A nanobody against the anti-sigma F factor antagonist

The target was the anti-sigma F factor antagonist from Eubacteriales.

Target sequence: MDISFDVIGKNMIITMEKELDHHNAEIVRNAADKYIYTNKITNIIFDFKKTIFMDSSGIGVILGRYKMVSTLGGKISVVNVRPEVERILLLSGLYKLIKKYESLEEALENENV

Starting nanobody, numbered sequentially along the chain: EVQLVESGGGLVQPGGSLRLSCAASGRTHGSFIYGWFRQAPGKGRELVASIIPDVGFTYYPDSVEGRFTISRDNAKRMVYLQMNSLRAEDTAVYYCAAIGSSRARGLQWYWGQGTQVTVSS

In silico complex, binder last:
């Protein structure tokens, strides 16, 4: 599993794998939920710097985490989104719920580390 | 290899309702996002509703939220757009779309031919 988790303040940074699809979406979901539960974070930043492919299963991962952190008053952000992933994020309508930043540094400044 | 055929467009008065239908054929199973887009004269194509059947997520922009409803009948291979409380600014050509994503080919867009909706007194 190439997914990594870091905590900075109230933010959990999830560095996603090269691909996010049907094969690994459940694994990502389960690992993220377990880590969130054990660390009591409020915000999540998905770092897509490694990600070159995503399908609708990936949208489900993000949406599920959005619903979870929203009950805690938290927010979801995405960073380092490549054009291929950007297109599916736009078409899904997720940008109505989540924010995009150009870099992890920008996201951390705007989400009050 | 998805083919989409829209129907149900027409002329309707302000405040009226119209239901668009989109028949999907071909390989309609899998990780598709289905959506309705519209294009008014001289403007770009804009998303007005999307549905992700696998996740049960629907989305509407503010301009139509509360007035438009997207739905899917998997057994009939249909996608619907119920449009209520129609306004003159809803006048456009409406397109059904299916967006698939695969490792080998990336995003695959499938569009219908479009159906005209005209809201005029």
């Amino acid at each position: 599993m190439d997914i990594s988790f870091d905590v900075i303040g109230k933010n959990m940074i999830i560095t996603m794998e090269k691909e996010l699809d049907h094969h690994n979406a459940e694994i990502v979901r389960n690992a993220a939920d377990k880590y969130i539960y054990t660390n009591k974070i409020t915000n999540i930043i998905f770092d897509f710097k490694k990600t070159i492919f995503m399908d609708s299963s990936g949208i489900g991962v993000i949406l599920g985490r959005y619903k979870m952190v929203s009950t805690l008053g938290g927010k979801i952000s995405v960073v380092n989104v490549r054009p291929e992933v950007e297109r599916i994020l736009l078409l899904s309508g997720l940008y109505k719920l989540i924010k995009k930043y150009e870099s992890l540094e920008e996201a951390l400044e705007n989400e009050n580390v | 290899e998805v083919q989409l055929v829209e129907s149900g467009g027409g002329l309707v008065q302000p405040g009226g309702s119209l239901r668009l239908s989109c028949a999907a054929s071909g390989r309609t199973h899998g990780s598709f996002i289905y959506g309705w887009f519209r294009q008014a004269p001289g403007k770009g194509r804009e998303l007005v509703a999307s549905i992700i059947p696998d996740v049960g997520f629907t989305y509407y922009p503010d301009s139509v939220e509360g007035r438009f409803t997207i739905s899917r009948d998997n057994a009939k291979r249909m996608v619907y757009l119920q449009m209520n409380s129609l306004r003159a600014e809803d006048t456009a050509v409406y397109y059904c779309a299916a967006i698939g994503s695969s490792r080998a080919r990336g995003l695959q867009w499938y569009w219908g031919q479009g159906t005209q909706v005209t809201v005029s007194s």

All structures and binding outcomes here are computed predictions, not experimental measurements.

Trial 1 made the swap A104R in the binder's CDR3, where Ala104 had no consistent contact with the target. The variant ranked about level with the starting design and was not kept. Arg104 found no steady partner either, although the backbone of binder Tyr60 gained a hydrogen bond to target Lys96. This position probably lay too far from the target for a new charge to matter.

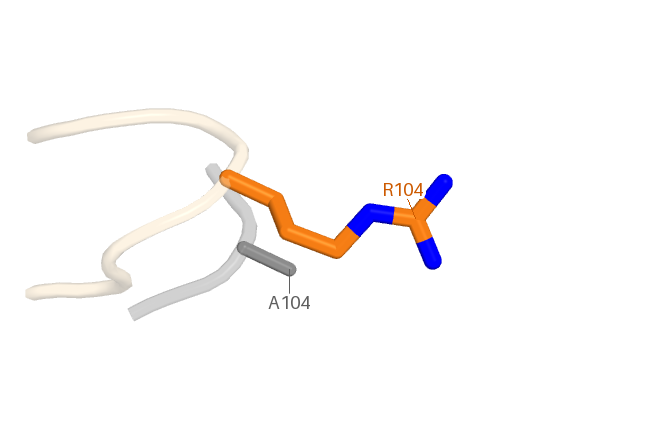
A104R, with no target residue near enough to draw; close-ups show the old side chain in gray, the new one in orange and any target residues in blue. Here and below, any dashes link polar atoms that lie close in one sampled model; the discussion ignores those that don't recur across predictions.

Trial 2 applied S31D/F57Y/S102P to the starting design. In CDR1, Ser31 lay against target Asp55; in CDR2, Phe57 rested on target Leu63 and Leu97; and in CDR3, Ser102 only grazed target Phe53. The variant ranked far lower, and its position on the target could not be predicted reliably. Asp31 may have been repelled by target Asp55, the tyrosine hydroxyl may have sat poorly among leucines, or proline may have distorted CDR3. The trial could not separate these possibilities.

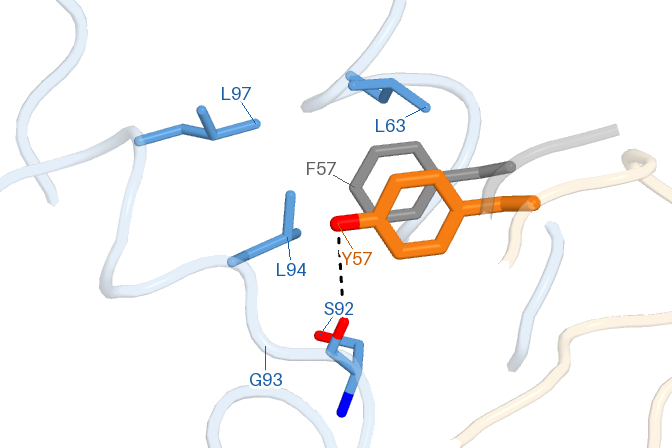
F57Y beside target Leu63, Ser92, Gly93, Leu94 and Leu97.

Trial 3 combined S31G/D54T/I99L. Binder Ser31 touched target Asp55, Asp54 in CDR2 brushed target Ser56, and Ile99 in CDR3 sat against target Leu91. This combination ranked lower than the starting design. No dependable model of the complex emerged, so contacts could not explain the loss or tie it to one swap.

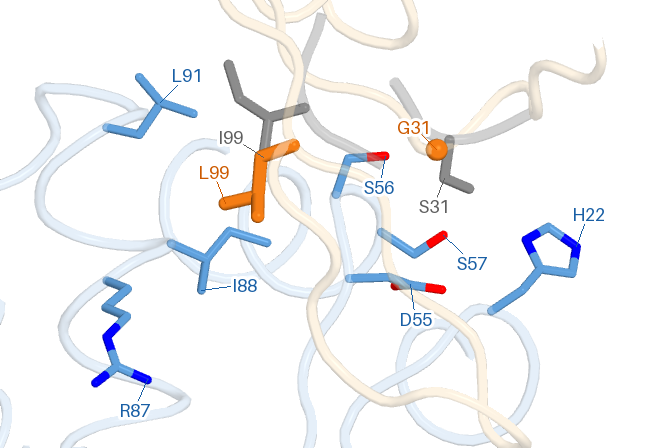
S31G and I99L with target His22, Asp55, Ser56, Ser57, Arg87, Ile88 and Leu91.

Trial 4 took I99L alone, changing the binder isoleucine that met target Leu91. It ranked lower, and the starting design remained the best design so far. Leu99 reached target Ile88 as well as Leu91. Binder Ile33 and Leu47 also gained contact with Leu91, and binder Phe57 with target Ser92. These additions looked favorable and did not account for the drop.

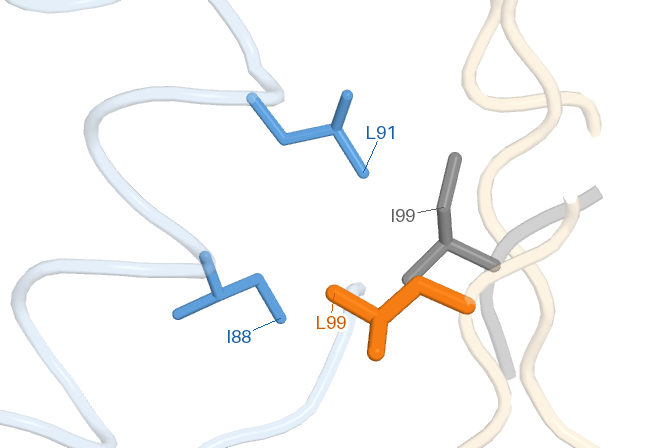
I99L next to target Ile88 and Leu91.

Trial 5 was Y59L in CDR2, where the binder's tyrosine lay over target Gly93 and Lys96. The ranking fell far lower, and the prediction settled on no clear binding arrangement. A flat ring can lie close to the backbone at a glycine and along the carbon chain of a lysine. The shorter, branched leucine probably covered that surface poorly.

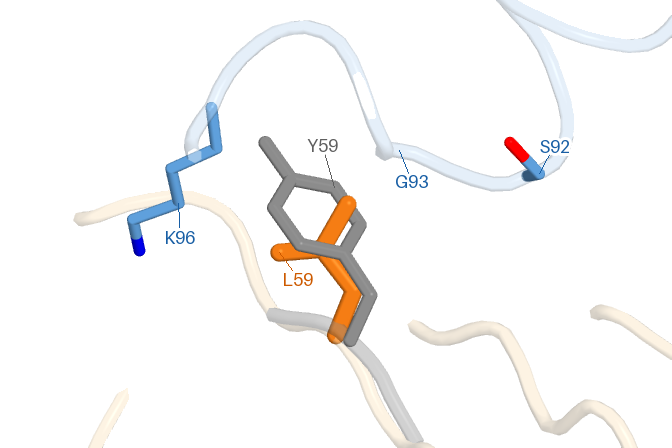
Y59L near target Ser92, Gly93 and Lys96.

Trial 6 introduced I52V/L107P/W109L. Binder Ile52 in CDR2 contacted target Ile59 and Ser92, while in CDR3 Leu107 met target Arg87 and Trp109 met target Leu91. The variant ranked higher and became the best design so far, with all three swaps carried forward. Val52 kept the same partners, Pro107 touched target Glu84 as well as Arg87, and Leu109 made only glancing contact with Leu91. Binder Ile33 shifted from target Ile88 to Leu91. Hydrogen bonds appeared from binder Ser50 to the backbone of target Ser92, and from binder Asp54 to target Ser56. Smaller side chains may have let the binder settle closer, and proline may have steadied CDR3, but no single swap could be credited.

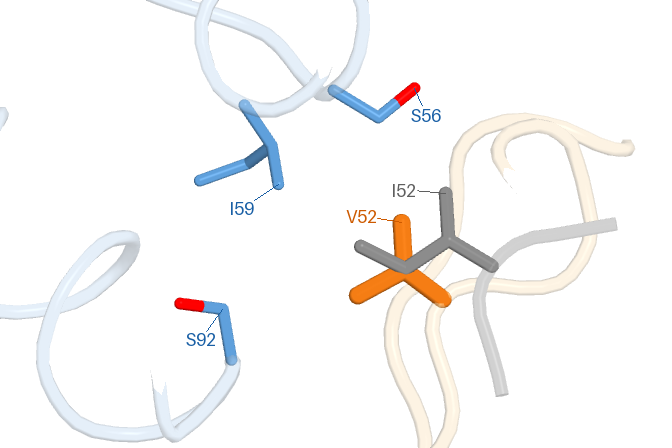
I52V with target Ser56, Ile59 and Ser92.

Trial 7 added S50I/D54T/P107K to that design. Binder Ser50, in CDR2, hydrogen-bonded to the backbone of target Leu91 and Ser92. Binder Asp54 bonded to target Ser56, and Pro107 lay against target Glu84 and Arg87. The result ranked far lower, with no trustworthy placement of the binder. Isoleucine lacks the hydroxyl that Ser50 used, threonine is a weaker hydrogen-bond acceptor than aspartate, and lysine would bring positive charge toward Arg87. Any of these could have contributed.

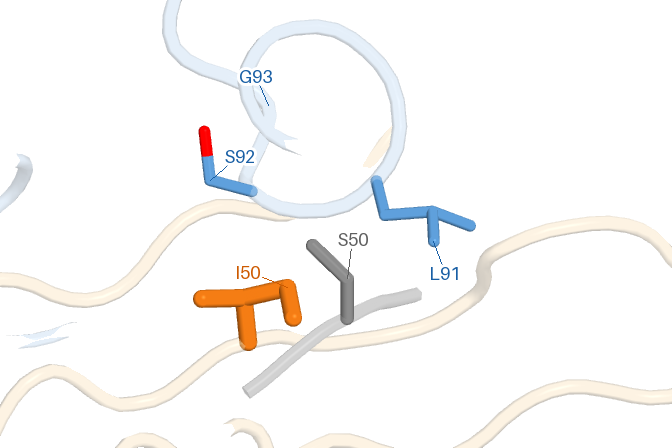
S50I facing target Leu91, Ser92 and Gly93.

Trial 8 made I33L/S50G/S102G. In CDR1, Ile33 touched target Leu91 and Ser92, the same residues whose backbone binder Ser50 engaged, while binder Ser102 skimmed target Phe53. Far lower in rank than the best design so far, this variant also left the complex uncertain. The Ser50 hydroxyl was again missing, a plausible cause, though the altered shape at position 33 or extra flexibility from the glycines might equally have mattered.

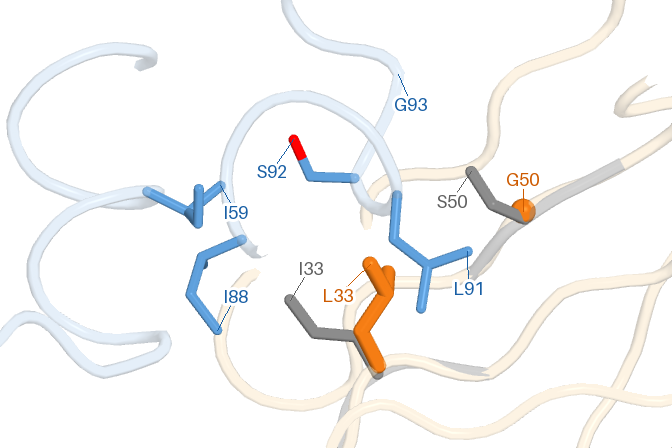
I33L and S50G, with the variant overlaid on the earlier design's pose, near target Ile59, Ile88, Leu91, Ser92 and Gly93.

Trial 9 was V55R in CDR2, where the binder's valine sat against target Gly60. It ranked far lower. Arg55 came close to target Arg29, and binder Asp54 lost its hydrogen bond to target Ser56. That serine instead gained contacts with binder Ile33 and Pro53 and a hydrogen bond to the backbone of binder Ser31. Repulsion between the arginines, together with the loss of a compact fit over the glycine, probably outweighed these gains.

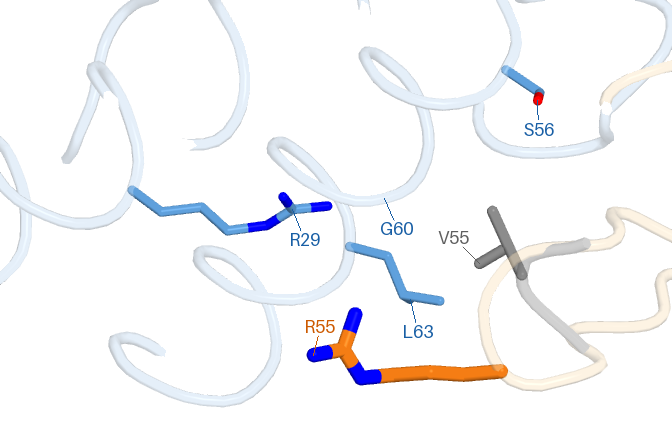
V55R with target Arg29, Ser56, Gly60 and Leu63.

Trial 10 tested S50D alone, replacing the binder serine that bonded to the backbone of target Leu91 and Ser92. The design ranked far lower and could not be placed on the target with confidence. Aspartate normally cannot donate a hydrogen bond to a backbone carbonyl, and its charge is costly to bury. The need for a small, neutral donor here would also fit the results with isoleucine and glycine, though those came with other swaps.

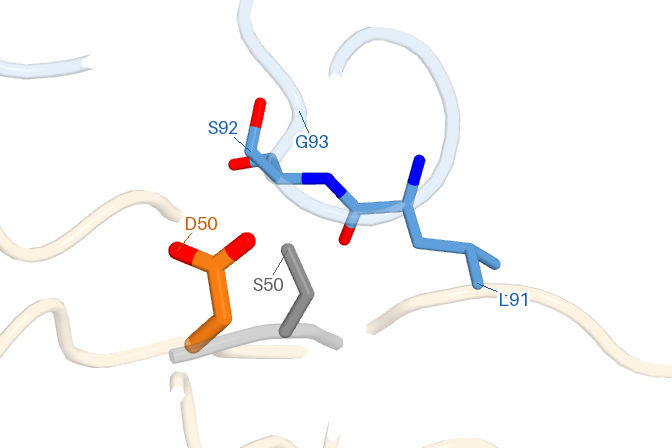
S50D beside target Leu91, Ser92 and Gly93.

Trial 11 returned to I99L, now in the design carrying I52V/L107P/W109L, where binder Ile99 touched target Arg87, Ile88 and Leu91. This time the swap ranked higher and joined the best design so far. Leu99 contacted Ile88 and Leu91, and framework Leu47 gained contact with Leu91. Much the same contacts had appeared in trial 4, so they did not explain the reversal. Leucine's shape may have suited the site only after the earlier swaps, perhaps because the bulky binder Trp109 no longer shared target Leu91.

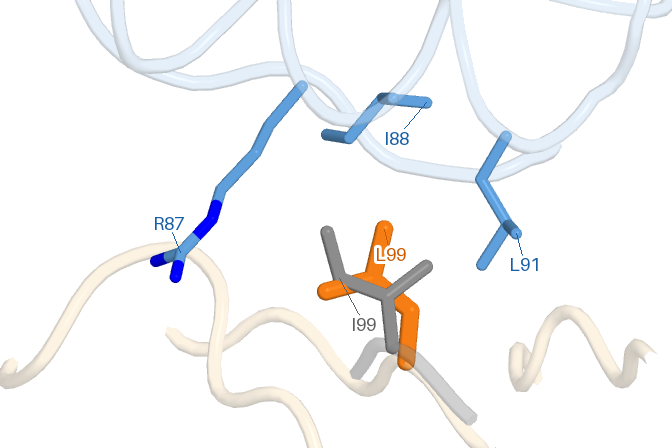
I99L with target Arg87, Ile88 and Leu91.

Trial 12 combined Y59E/L99I/P107I. Binder Tyr59 covered target Gly93 and Lys96, and Leu99 met target Ile88 and Leu91. Binder Pro107 touched target Glu84 and Arg87, with a backbone hydrogen bond to the arginine. The variant came out far lower in rank. Glu59 kept the tyrosine's partners but formed no salt bridge with Lys96. Ile99 traded Ile88 for Arg87, while Ile107 touched target Phe53 and Glu84 and lost its hold on Arg87. At target Leu91, the contact from binder Leu47 and the hydrogen bond from Ser50 disappeared. Despite some new contacts elsewhere, losing the ring at position 59 and loosening the grip around Leu91 may both have hurt.

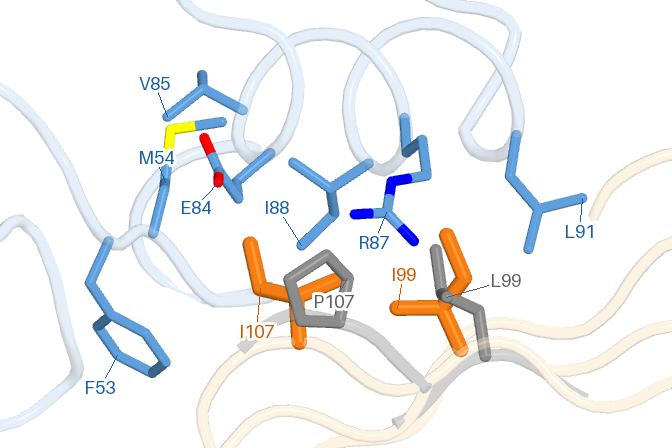
P107I and L99I among target Phe53, Met54, Glu84, Val85, Arg87, Ile88 and Leu91.

Trial 13 made S31R/D54R/F57L. Binder Ser31 and Asp54 each hydrogen-bonded to target Ser56, and binder Phe57 lay against target Leu63, Ser92, Leu94 and Leu97. It ranked lower than the best design so far. Arg31 formed a salt bridge with target Asp55 and a backbone hydrogen bond to Ser56, and Arg54 bonded to target Ser57. Leu57, however, no longer reached Leu97. Binder Ser50 also lost its bond to the backbone of target Ser92, and binder Arg103 lost its packing against target Glu19. The new polar contacts may have been too little to repay these losses, though no swap was isolated.

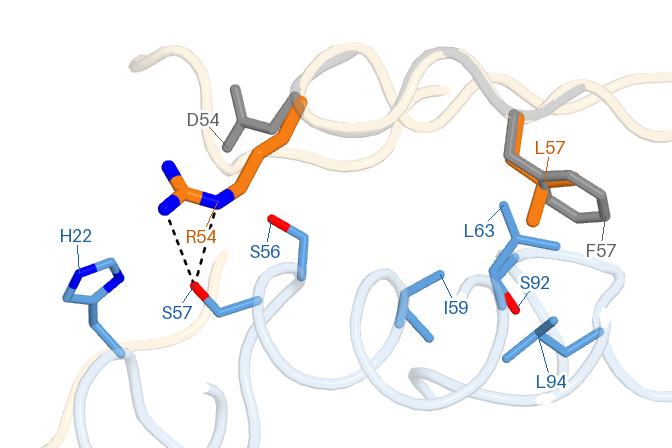
F57L and D54R with target His22, Ser56, Ser57, Ile59, Leu63, Ser92 and Leu94.

Trial 14 was S101N in CDR3, where the binder's serine rested against target Phe53. The swap ranked higher and was carried into the best design so far. Asn101 kept that contact and hydrogen-bonded to the backbone of target Met54, as Ser101 had in the starting design. In CDR1, Phe32 gained contact with target Asp55, Ser56 and Ile59, while Ser31 gave up its bond to Ser56. The longer amide side chain probably reached the target backbone more easily, and the added packing of Phe32 may have helped too.

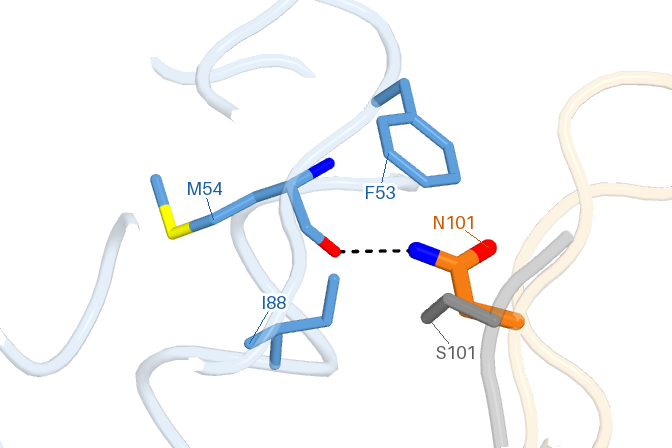
S101N next to target Phe53, Met54 and Ile88.

Trial 15 made L99Y, at the binder leucine that now touched target Arg87, Ile88 and Leu91. Tyrosine ranked far lower. It kept the same partners, and binder Ile33 and Phe57 gained contact with target Ile88 and Ser92, respectively. Binder Phe32, however, came away from target Asp55, Ser56 and Ile59. The larger ring probably crowded a space suited to an aliphatic side chain and disturbed CDR1.

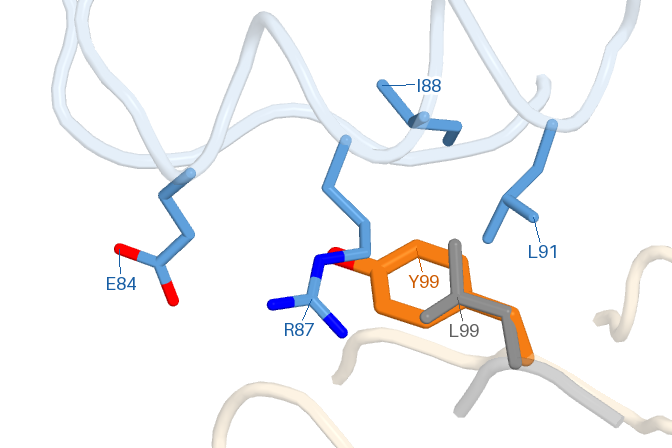
L99Y with target Glu84, Arg87, Ile88 and Leu91.

Trial 16 brought together F32Y/V52T/R103L. Binder Phe32 touched target Asp55, Ser56, Ile59 and Ile88, and Val52 met target Ile59 and Ser92. In CDR3, Arg103 lay against target Glu19 and Phe53 and formed salt bridges with Glu19 and Asp21. This variant ranked far lower, and no reliable complex was predicted. Leucine could not keep the salt bridges, and the other swaps brought hydroxyls toward the nonpolar target Ile59. Each was a plausible cost, but their shares could not be told apart.

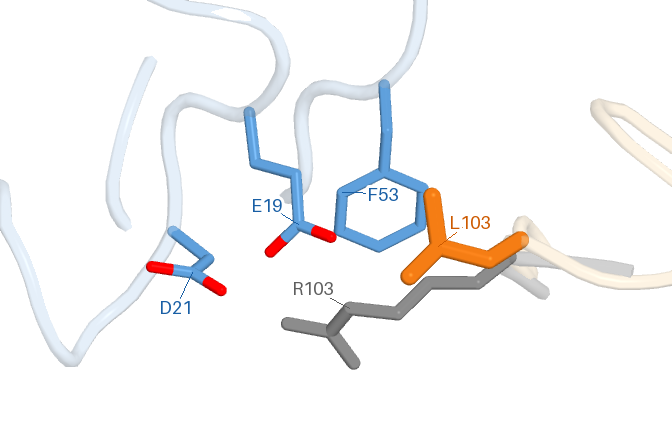
R103L near target Glu19, Asp21 and Phe53.

The best design overall came from trial 14 and carried I52V/I99L/S101N/L107P/W109L. It ranked far higher than the starting design, and its interface was predicted with confidence.

Final sequence: EVQLVESGGGLVQPGGSLRLSCAASGRTHGSFIYGWFRQAPGKGRELVASIVPDVGFTYYPDSVEGRFTISRDNAKRMVYLQMNSLRAEDTAVYYCAALGNSRARGPQLYWGQGTQVTVSS

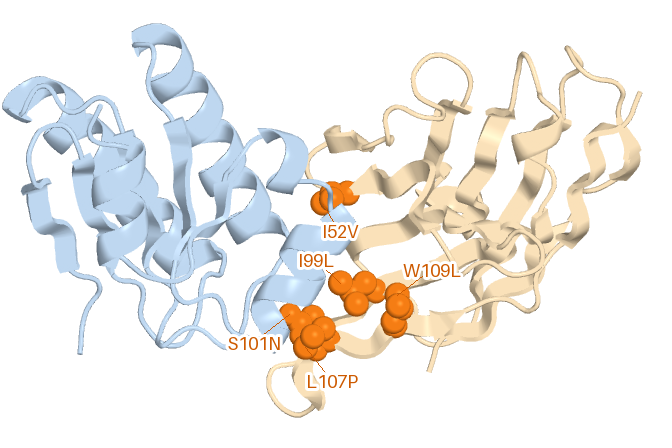
The whole final complex, with the target in pale blue, the binder in pale orange and the side chains that differ from the start as orange spheres.

The predictions favor a binder that covers the target's nonpolar helical surface with closely fitting side chains. Target Leu91 was central, surrounded by binder Ile33, Phe37, Leu47 and Leu99. Position 99 favored an aliphatic residue, with leucine ahead of isoleucine only in the design carrying Val52, Pro107 and Leu109. Binder Phe32 and Val52 covered target Ile59, Phe57 spanned target Leu63, Leu94 and Leu97, and Pro107 met target Glu84 and Arg87, although these positions were varied only alongside others. Over the target's glycines, the predictions favor compact Val55 at Gly60 and the ring of Tyr59 at Gly93.

The favored polar residues had specific partners: binder Ser50 for the backbone of target Leu91 and Ser92, Asn101 for the backbone of target Met54, and Asp54 for target Ser56. Complementary charges completed the modelled interface, with binder Arg103 facing target Glu19 and Asp21, and framework Glu65 facing target Lys96.

The clearest things to avoid, according to the predictions, are a negative charge at binder position 50, a positive charge at 55 near target Arg29, leucine in place of the ring at 59, and a bulky tyrosine at 99.